User: The target is a DUF1871 family protein from Clostridium.

Target sequence: MEDRNGRINLIKVQKIINDWDPIGLMKHAPDDEYESEIIQIIHKLLDTDTVEELAKIIRDIFVQAFGEDMFCKTIEECMVVARNIMK

Starting binder sequence: PRFELIRKLEEYKENGGSNEELADLVEEVLDFHSNIKSEETKELFREYAEYLREKYEEGEEDPDSSLGNYAIVEAKKEPGVDEEILVKLWQILQ

Reply: All structures and binding effects described here are computed by a structure prediction model, not measured in a laboratory.

User: The first round changes the binder's Y to A at position 70 and K to N at position 76. What happens?

Reply: The variant is far inferior by the score, so the starting design remains the reference. Y70 lies against the target's H28, A29 and P30, and K76 against its M70. Both replacements are shorter and probably give up those contacts, but the model cannot place the variant reliably.

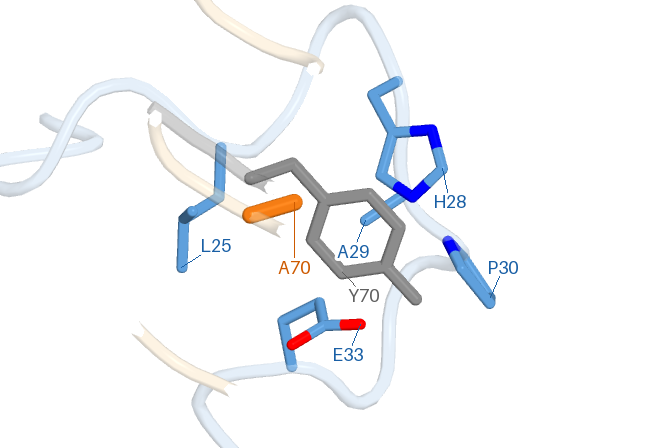
Y to A at position 70 near target H28, A29 and P30, with the old side chain gray, the new one orange and target residues blue. Here and below, any dashes link polar atoms that lie close in one sampled model; the text counts only contacts that most of the models share.

User: What about W to F at position 90?

Reply: This is expected to be a stronger binder and becomes the reference. In helix 5, W90 touches the target's M70 and C72, whereas F90 touches M70 and I23. The smaller ring may fit better between those two hydrophobic side chains.

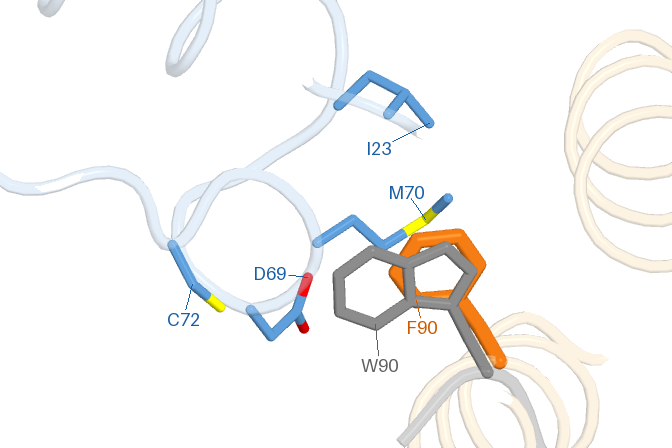
W to F at position 90, with target I23, M70 and C72.

User: And Y to P at position 70?

Reply: A much weaker binder is predicted, with no dependable pose. Proline removes the ring that covers the target's H28, A29 and P30. It also lacks a backbone NH, so it may disturb the binder's helix 4.

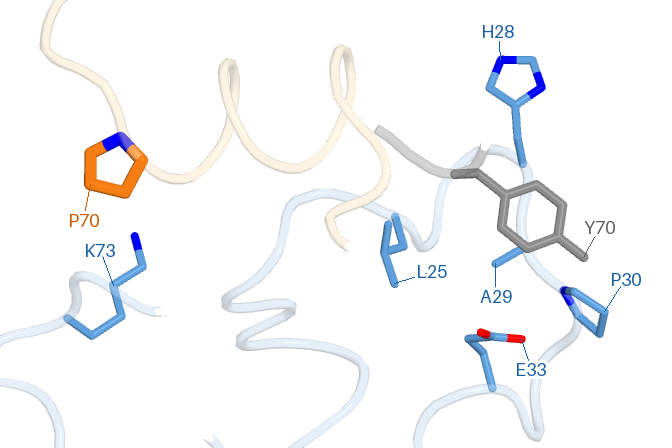
Y to P at position 70, laid onto the earlier design's pose, with target H28, A29 and P30.

User: How does Y to W at position 70 fare with F to Y at position 90?

Reply: The pair is superior by the score, and both mutations enter the reference. W70 offers a broader ring to the same target residues, H28, A29 and P30. Y90 keeps the contacts with target I23 and M70 and adds a hydrogen bond to the I23 backbone. Either change could account for the gain.

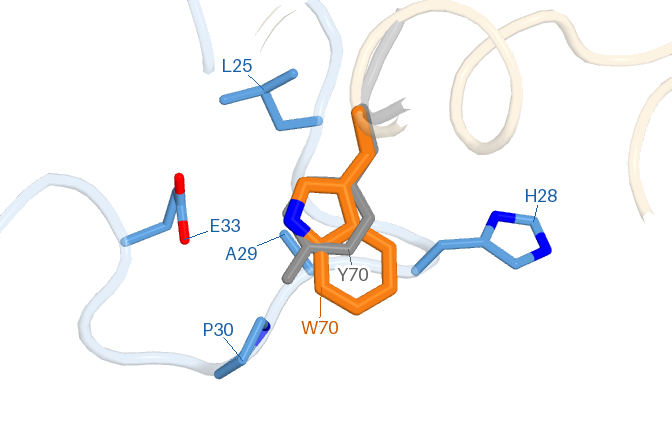
Y to W at position 70, with target H28, A29, P30 and E33.

User: Next come N to Q at position 69 and E to D at position 74.

Reply: By the score, this is far inferior, and its placement is uncertain. In the reference, N69 hydrogen-bonds to the backbone of target I23 and G24, while E74 sits near the like-charged target E33. Glutamine may be too long for those bonds, and aspartate keeps the negative charge.

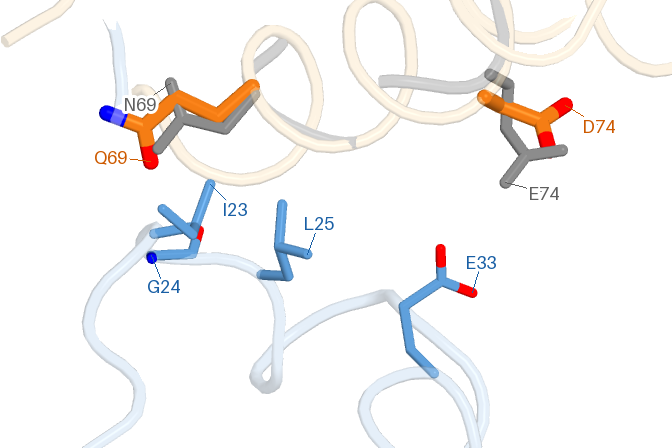
N to Q at position 69 and E to D at position 74, with target I23, G24 and E33.

User: What follows from K to W at position 76 and K to M at position 77?

Reply: Expected binding is much weaker, and no reliable complex emerges. Methionine cannot make the salt bridge that K77 forms with target E33, and tryptophan puts a rigid ring where flexible K76 meets target M70. The two effects cannot be separated.

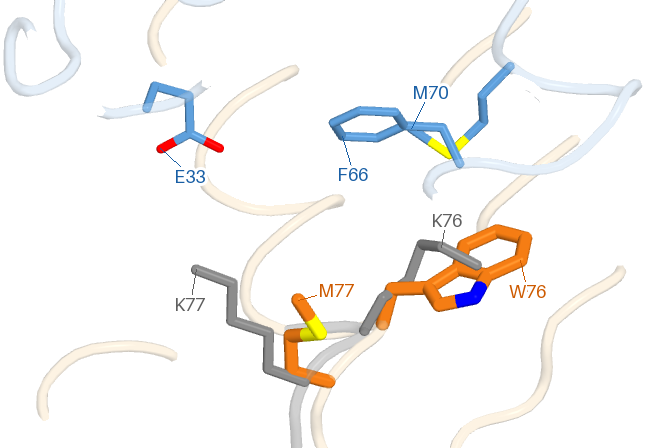
K to W at position 76 and K to M at position 77, with target E33, F66 and M70.

User: Suppose I goes to V at position 72 and Q to I at position 91.

Reply: The result is superior by the score and takes over as the reference. Before and after, position 72 only grazes target M70, and position 91 only grazes target D69. The contacts do not explain the gain.

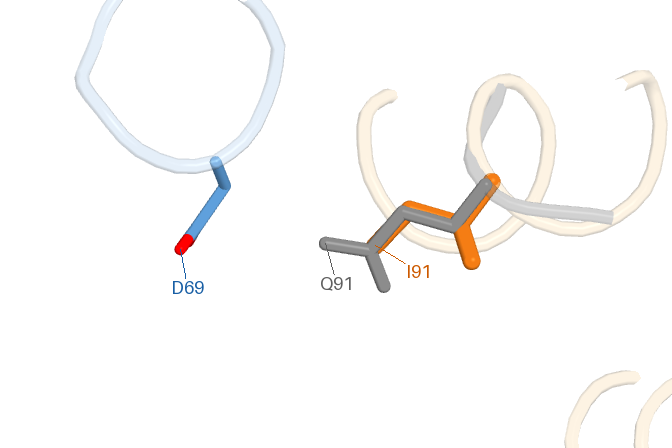
Q to I at position 91, with target D69.

User: What about L to I at position 67 with N to R at position 69?

Reply: That variant is expected to be a far weaker binder, and the model cannot settle on its position. L67 rests on target H28, and isoleucine branches closer to the backbone, which could alter that fit. Arginine is much longer than the asparagine that bonds to target I23 and G24. Either could be responsible.

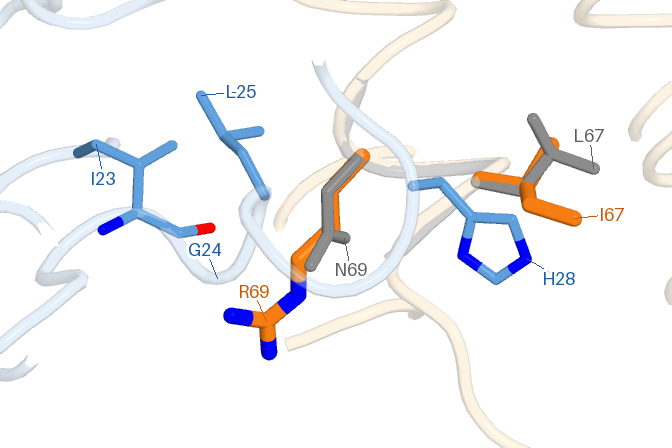
L to I at position 67 and N to R at position 69, laid onto the earlier design's pose, with target I23, G24 and H28.

User: And S to Y at position 66 with K to E at position 77?

Reply: Together they are far inferior by the score. S66 touches target L25 and hydrogen-bonds to H28, while Y66 lies along G24, L25 and K27 without that bond. At binder position 77, the salt bridge to target E33 gives way to two neighboring negative charges. Both changes plausibly hurt.

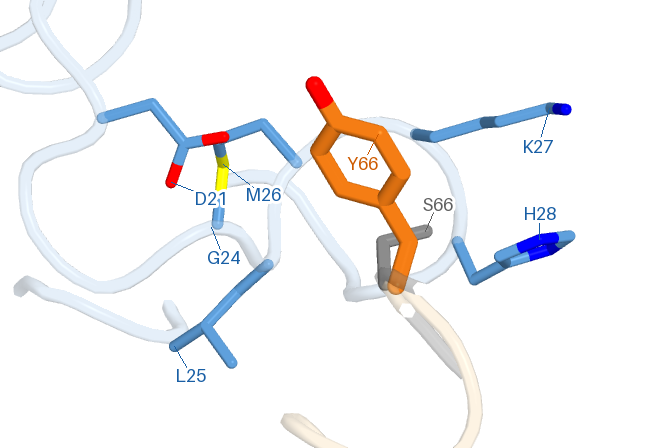
S to Y at position 66, with target G24, L25, K27 and H28.

User: How do E to G at position 74 and K to M at position 76 turn out?

Reply: They give a much weaker binder in the prediction, without a trustworthy pose. Glycine removes a like charge near target E33, but its flexibility may loosen helix 4. Methionine could in principle replace K76 against target M70, though it lacks the charge. The cause remains open.

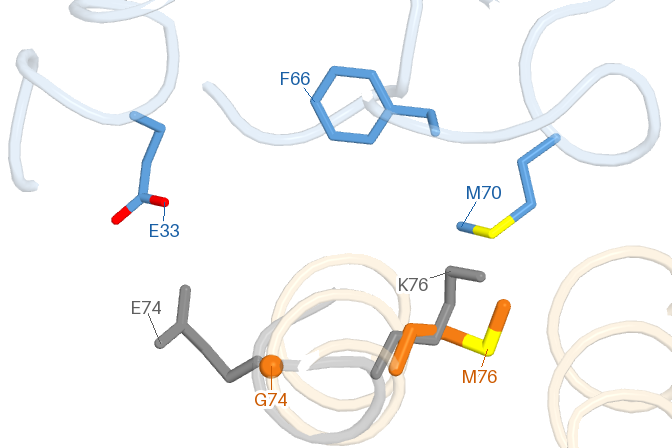
E to G at position 74 and K to M at position 76, with target E33, F66 and M70.

User: What does P to E at position 79 do?

Reply: It is about level by the score, so the reference stays. Neither residue at this binder loop position makes lasting contact with the target.

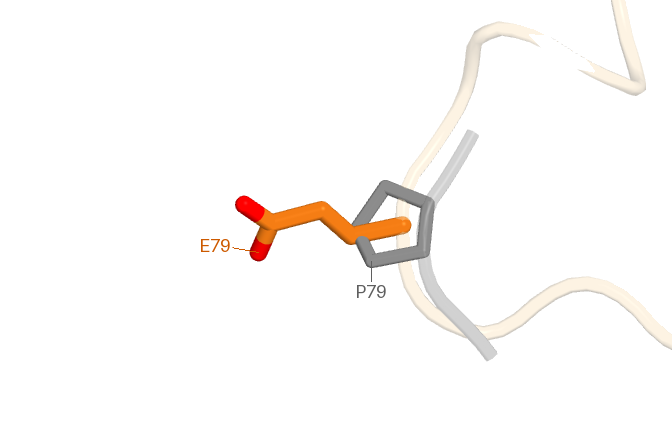
P to E at position 79, with no target residue close enough to draw.

User: Now take S to T at position 66 and K to I at position 76.

Reply: The pair is far inferior by the score, with no clear binding arrangement. Threonine adds a methyl group where S66 meets target L25 and H28. Isoleucine shortens the reach toward target M70 and removes a charge. This round alone cannot say which matters.

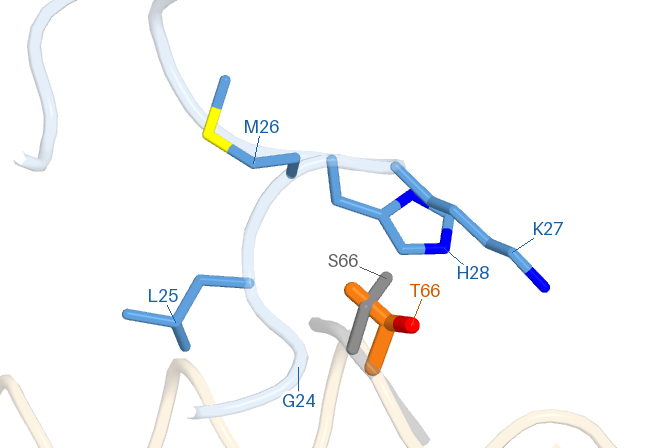
S to T at position 66, with target L25, K27 and H28.

User: What if S to T at position 66 comes with I to V at position 91?

Reply: Predicted binding is essentially unchanged, and neither mutation is kept. T66 loses the hydrogen bond to target H28 but nestles against L25, K27 and H28. V91, like I91, just brushes target D69. Threonine therefore seems tolerated, which points to the mutation at position 76 as the previous round's likelier problem.

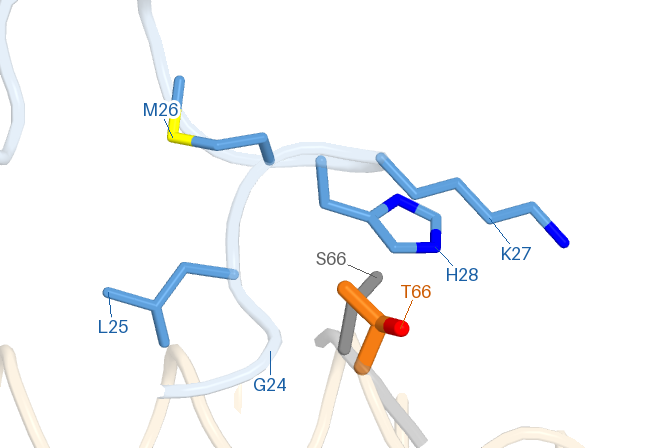
S to T at position 66, with target G24, L25, K27 and H28.

User: And N to R at position 69 with Y to F at position 90?

Reply: This is expected to be a much weaker binder. R69 still bonds to the backbone of target I23 and G24, and also presses against G24. F90 keeps touching target I23 and M70 but has no hydroxyl for the I23 backbone. Elsewhere, binder Q94 gains a hydrogen bond to the target's D69 backbone, and binder V87 loses contact with M70. The lost bond or arginine's bulk may outweigh the new contacts.

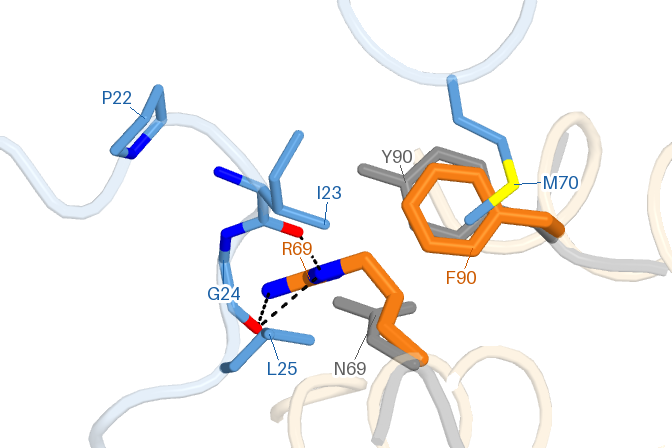
N to R at position 69 and Y to F at position 90, with target I23, G24 and M70.

User: What comes of D to N at position 64 and L to Q at position 67?

Reply: The score marks this as far inferior, and the pose is unresolved. D64, in a binder loop, forms a salt bridge with target K27 that neutral asparagine cannot. Glutamine makes the side chain facing target H28 polar. Either loss might weaken the hold on this target loop.

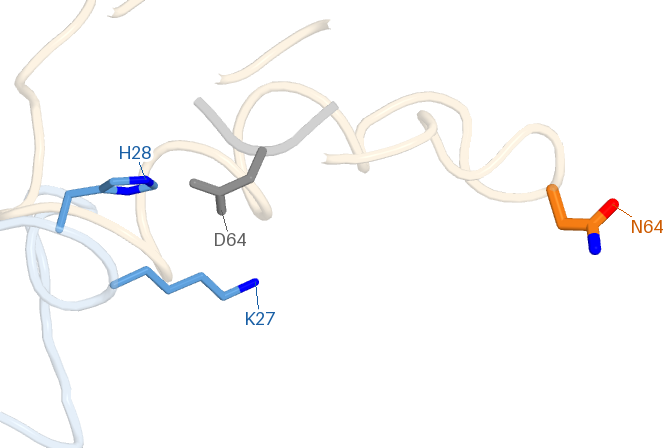
D to N at position 64 and L to Q at position 67, laid onto the earlier design's pose, with target K27 and H28.

User: How about D to E at position 31?

Reply: The two designs are comparable by the score, and the reference stands. This helix 2 position keeps its charge and has no persistent target contact in either form.

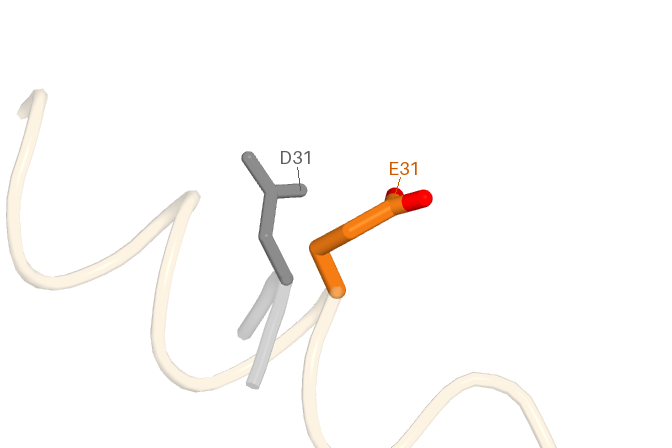
D to E at position 31, with no target residue near enough to show.

User: And N to Q at position 69 alone?

Reply: A far weaker binder is expected. The hydrogen bonds to the backbone of target I23 and G24 disappear, and Q69 only skims I23, G24 and L25. The amide is the same, so one extra methylene apparently spoils its alignment.

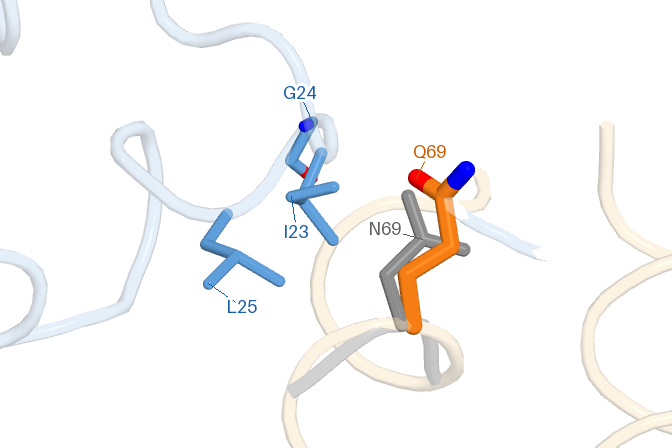
N to Q at position 69, with target I23, G24 and L25.

User: What about N to L at position 69 and V to L at position 73?

Reply: This combination is far inferior by the score and cannot be positioned with confidence. Leucine's side chain cannot hydrogen-bond to target I23 and G24. At binder position 73, it may also crowd target L25 and F66, which valine already reaches.

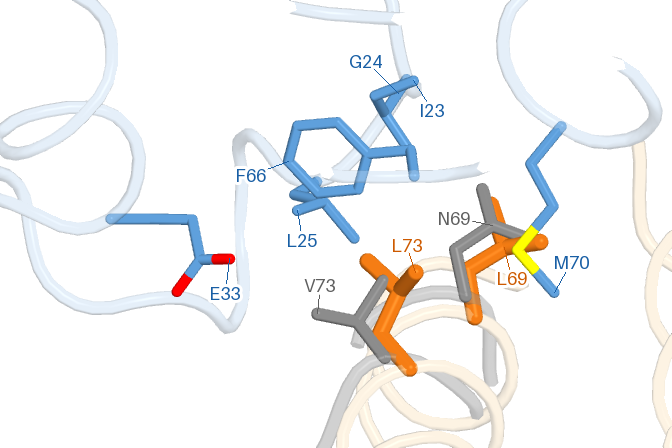
N to L at position 69 and V to L at position 73, with target I23, G24, L25 and F66.

User: And V to P at position 87?

Reply: Expected binding is about the same, so the mutation is not adopted. V87 rests against target D69 and M70, while P87 makes only glancing contact, suggesting that this packing contributes little.

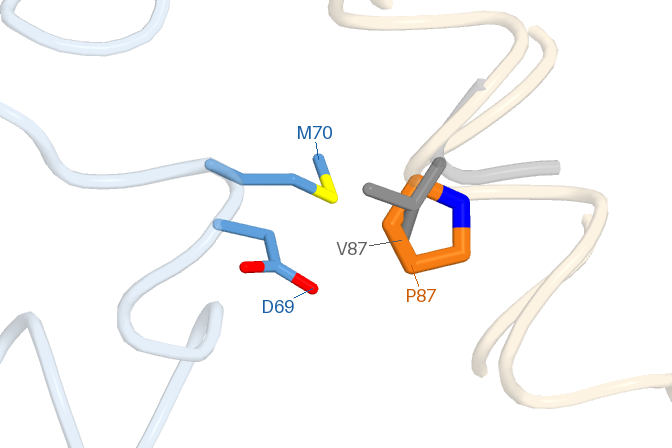
V to P at position 87, with target D69 and M70.

User: Which design is best overall, and what does this target want?

Reply: The best is the reference from round seven, which is far superior to the start by the score and has a confidently predicted interface. It carries Y to W at position 70, I to V at position 72, W to Y at position 90 and Q to I at position 91.

Final binder sequence: PRFELIRKLEEYKENGGSNEELADLVEEVLDFHSNIKSEETKELFREYAEYLREKYEEGEEDPDSSLGNWAVVEAKKEPGVDEEILVKLYIILQ

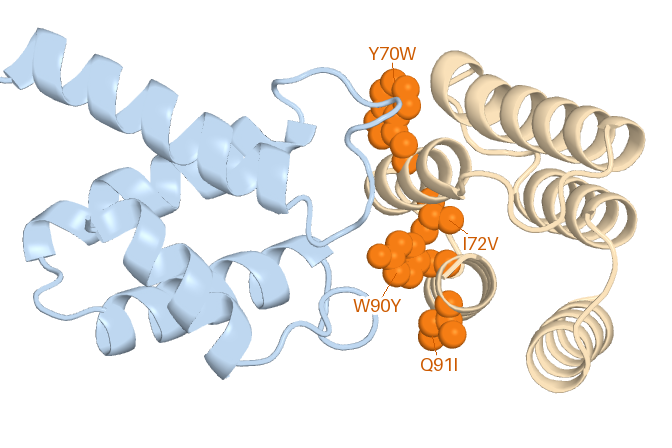
The whole final complex, with the target pale blue, the binder pale orange and side chains that differ from the start as orange spheres.

The predictions favor a binder whose helix 4 fits closely against the target loop from I23 to P30. Binder position 69 favors asparagine for bonding to the I23 and G24 backbone, and even glutamine is a poor substitute. Position 70 favors a large aromatic ring over target H28, A29 and P30, and in the final model W70 also hydrogen-bonds to target E33. In helix 5, position 90 favors a single aromatic ring against target I23 and M70, with tyrosine adding a backbone hydrogen bond.

The evidence for other positions comes from paired mutations and is less certain. It favors keeping binder D64 opposite target K27, K77 opposite E33 and K76 against M70. It also supports a small serine or threonine at position 66, L67 against target H28, and V73 against target L25 and F66.

Binder positions 31, 79 and 87 tolerate the substitutions tried. The predictions argue against replacing N69, putting proline in place of the ring at position 70, and probably against removing the salt bridges or adding bulk at positions 66 and 73.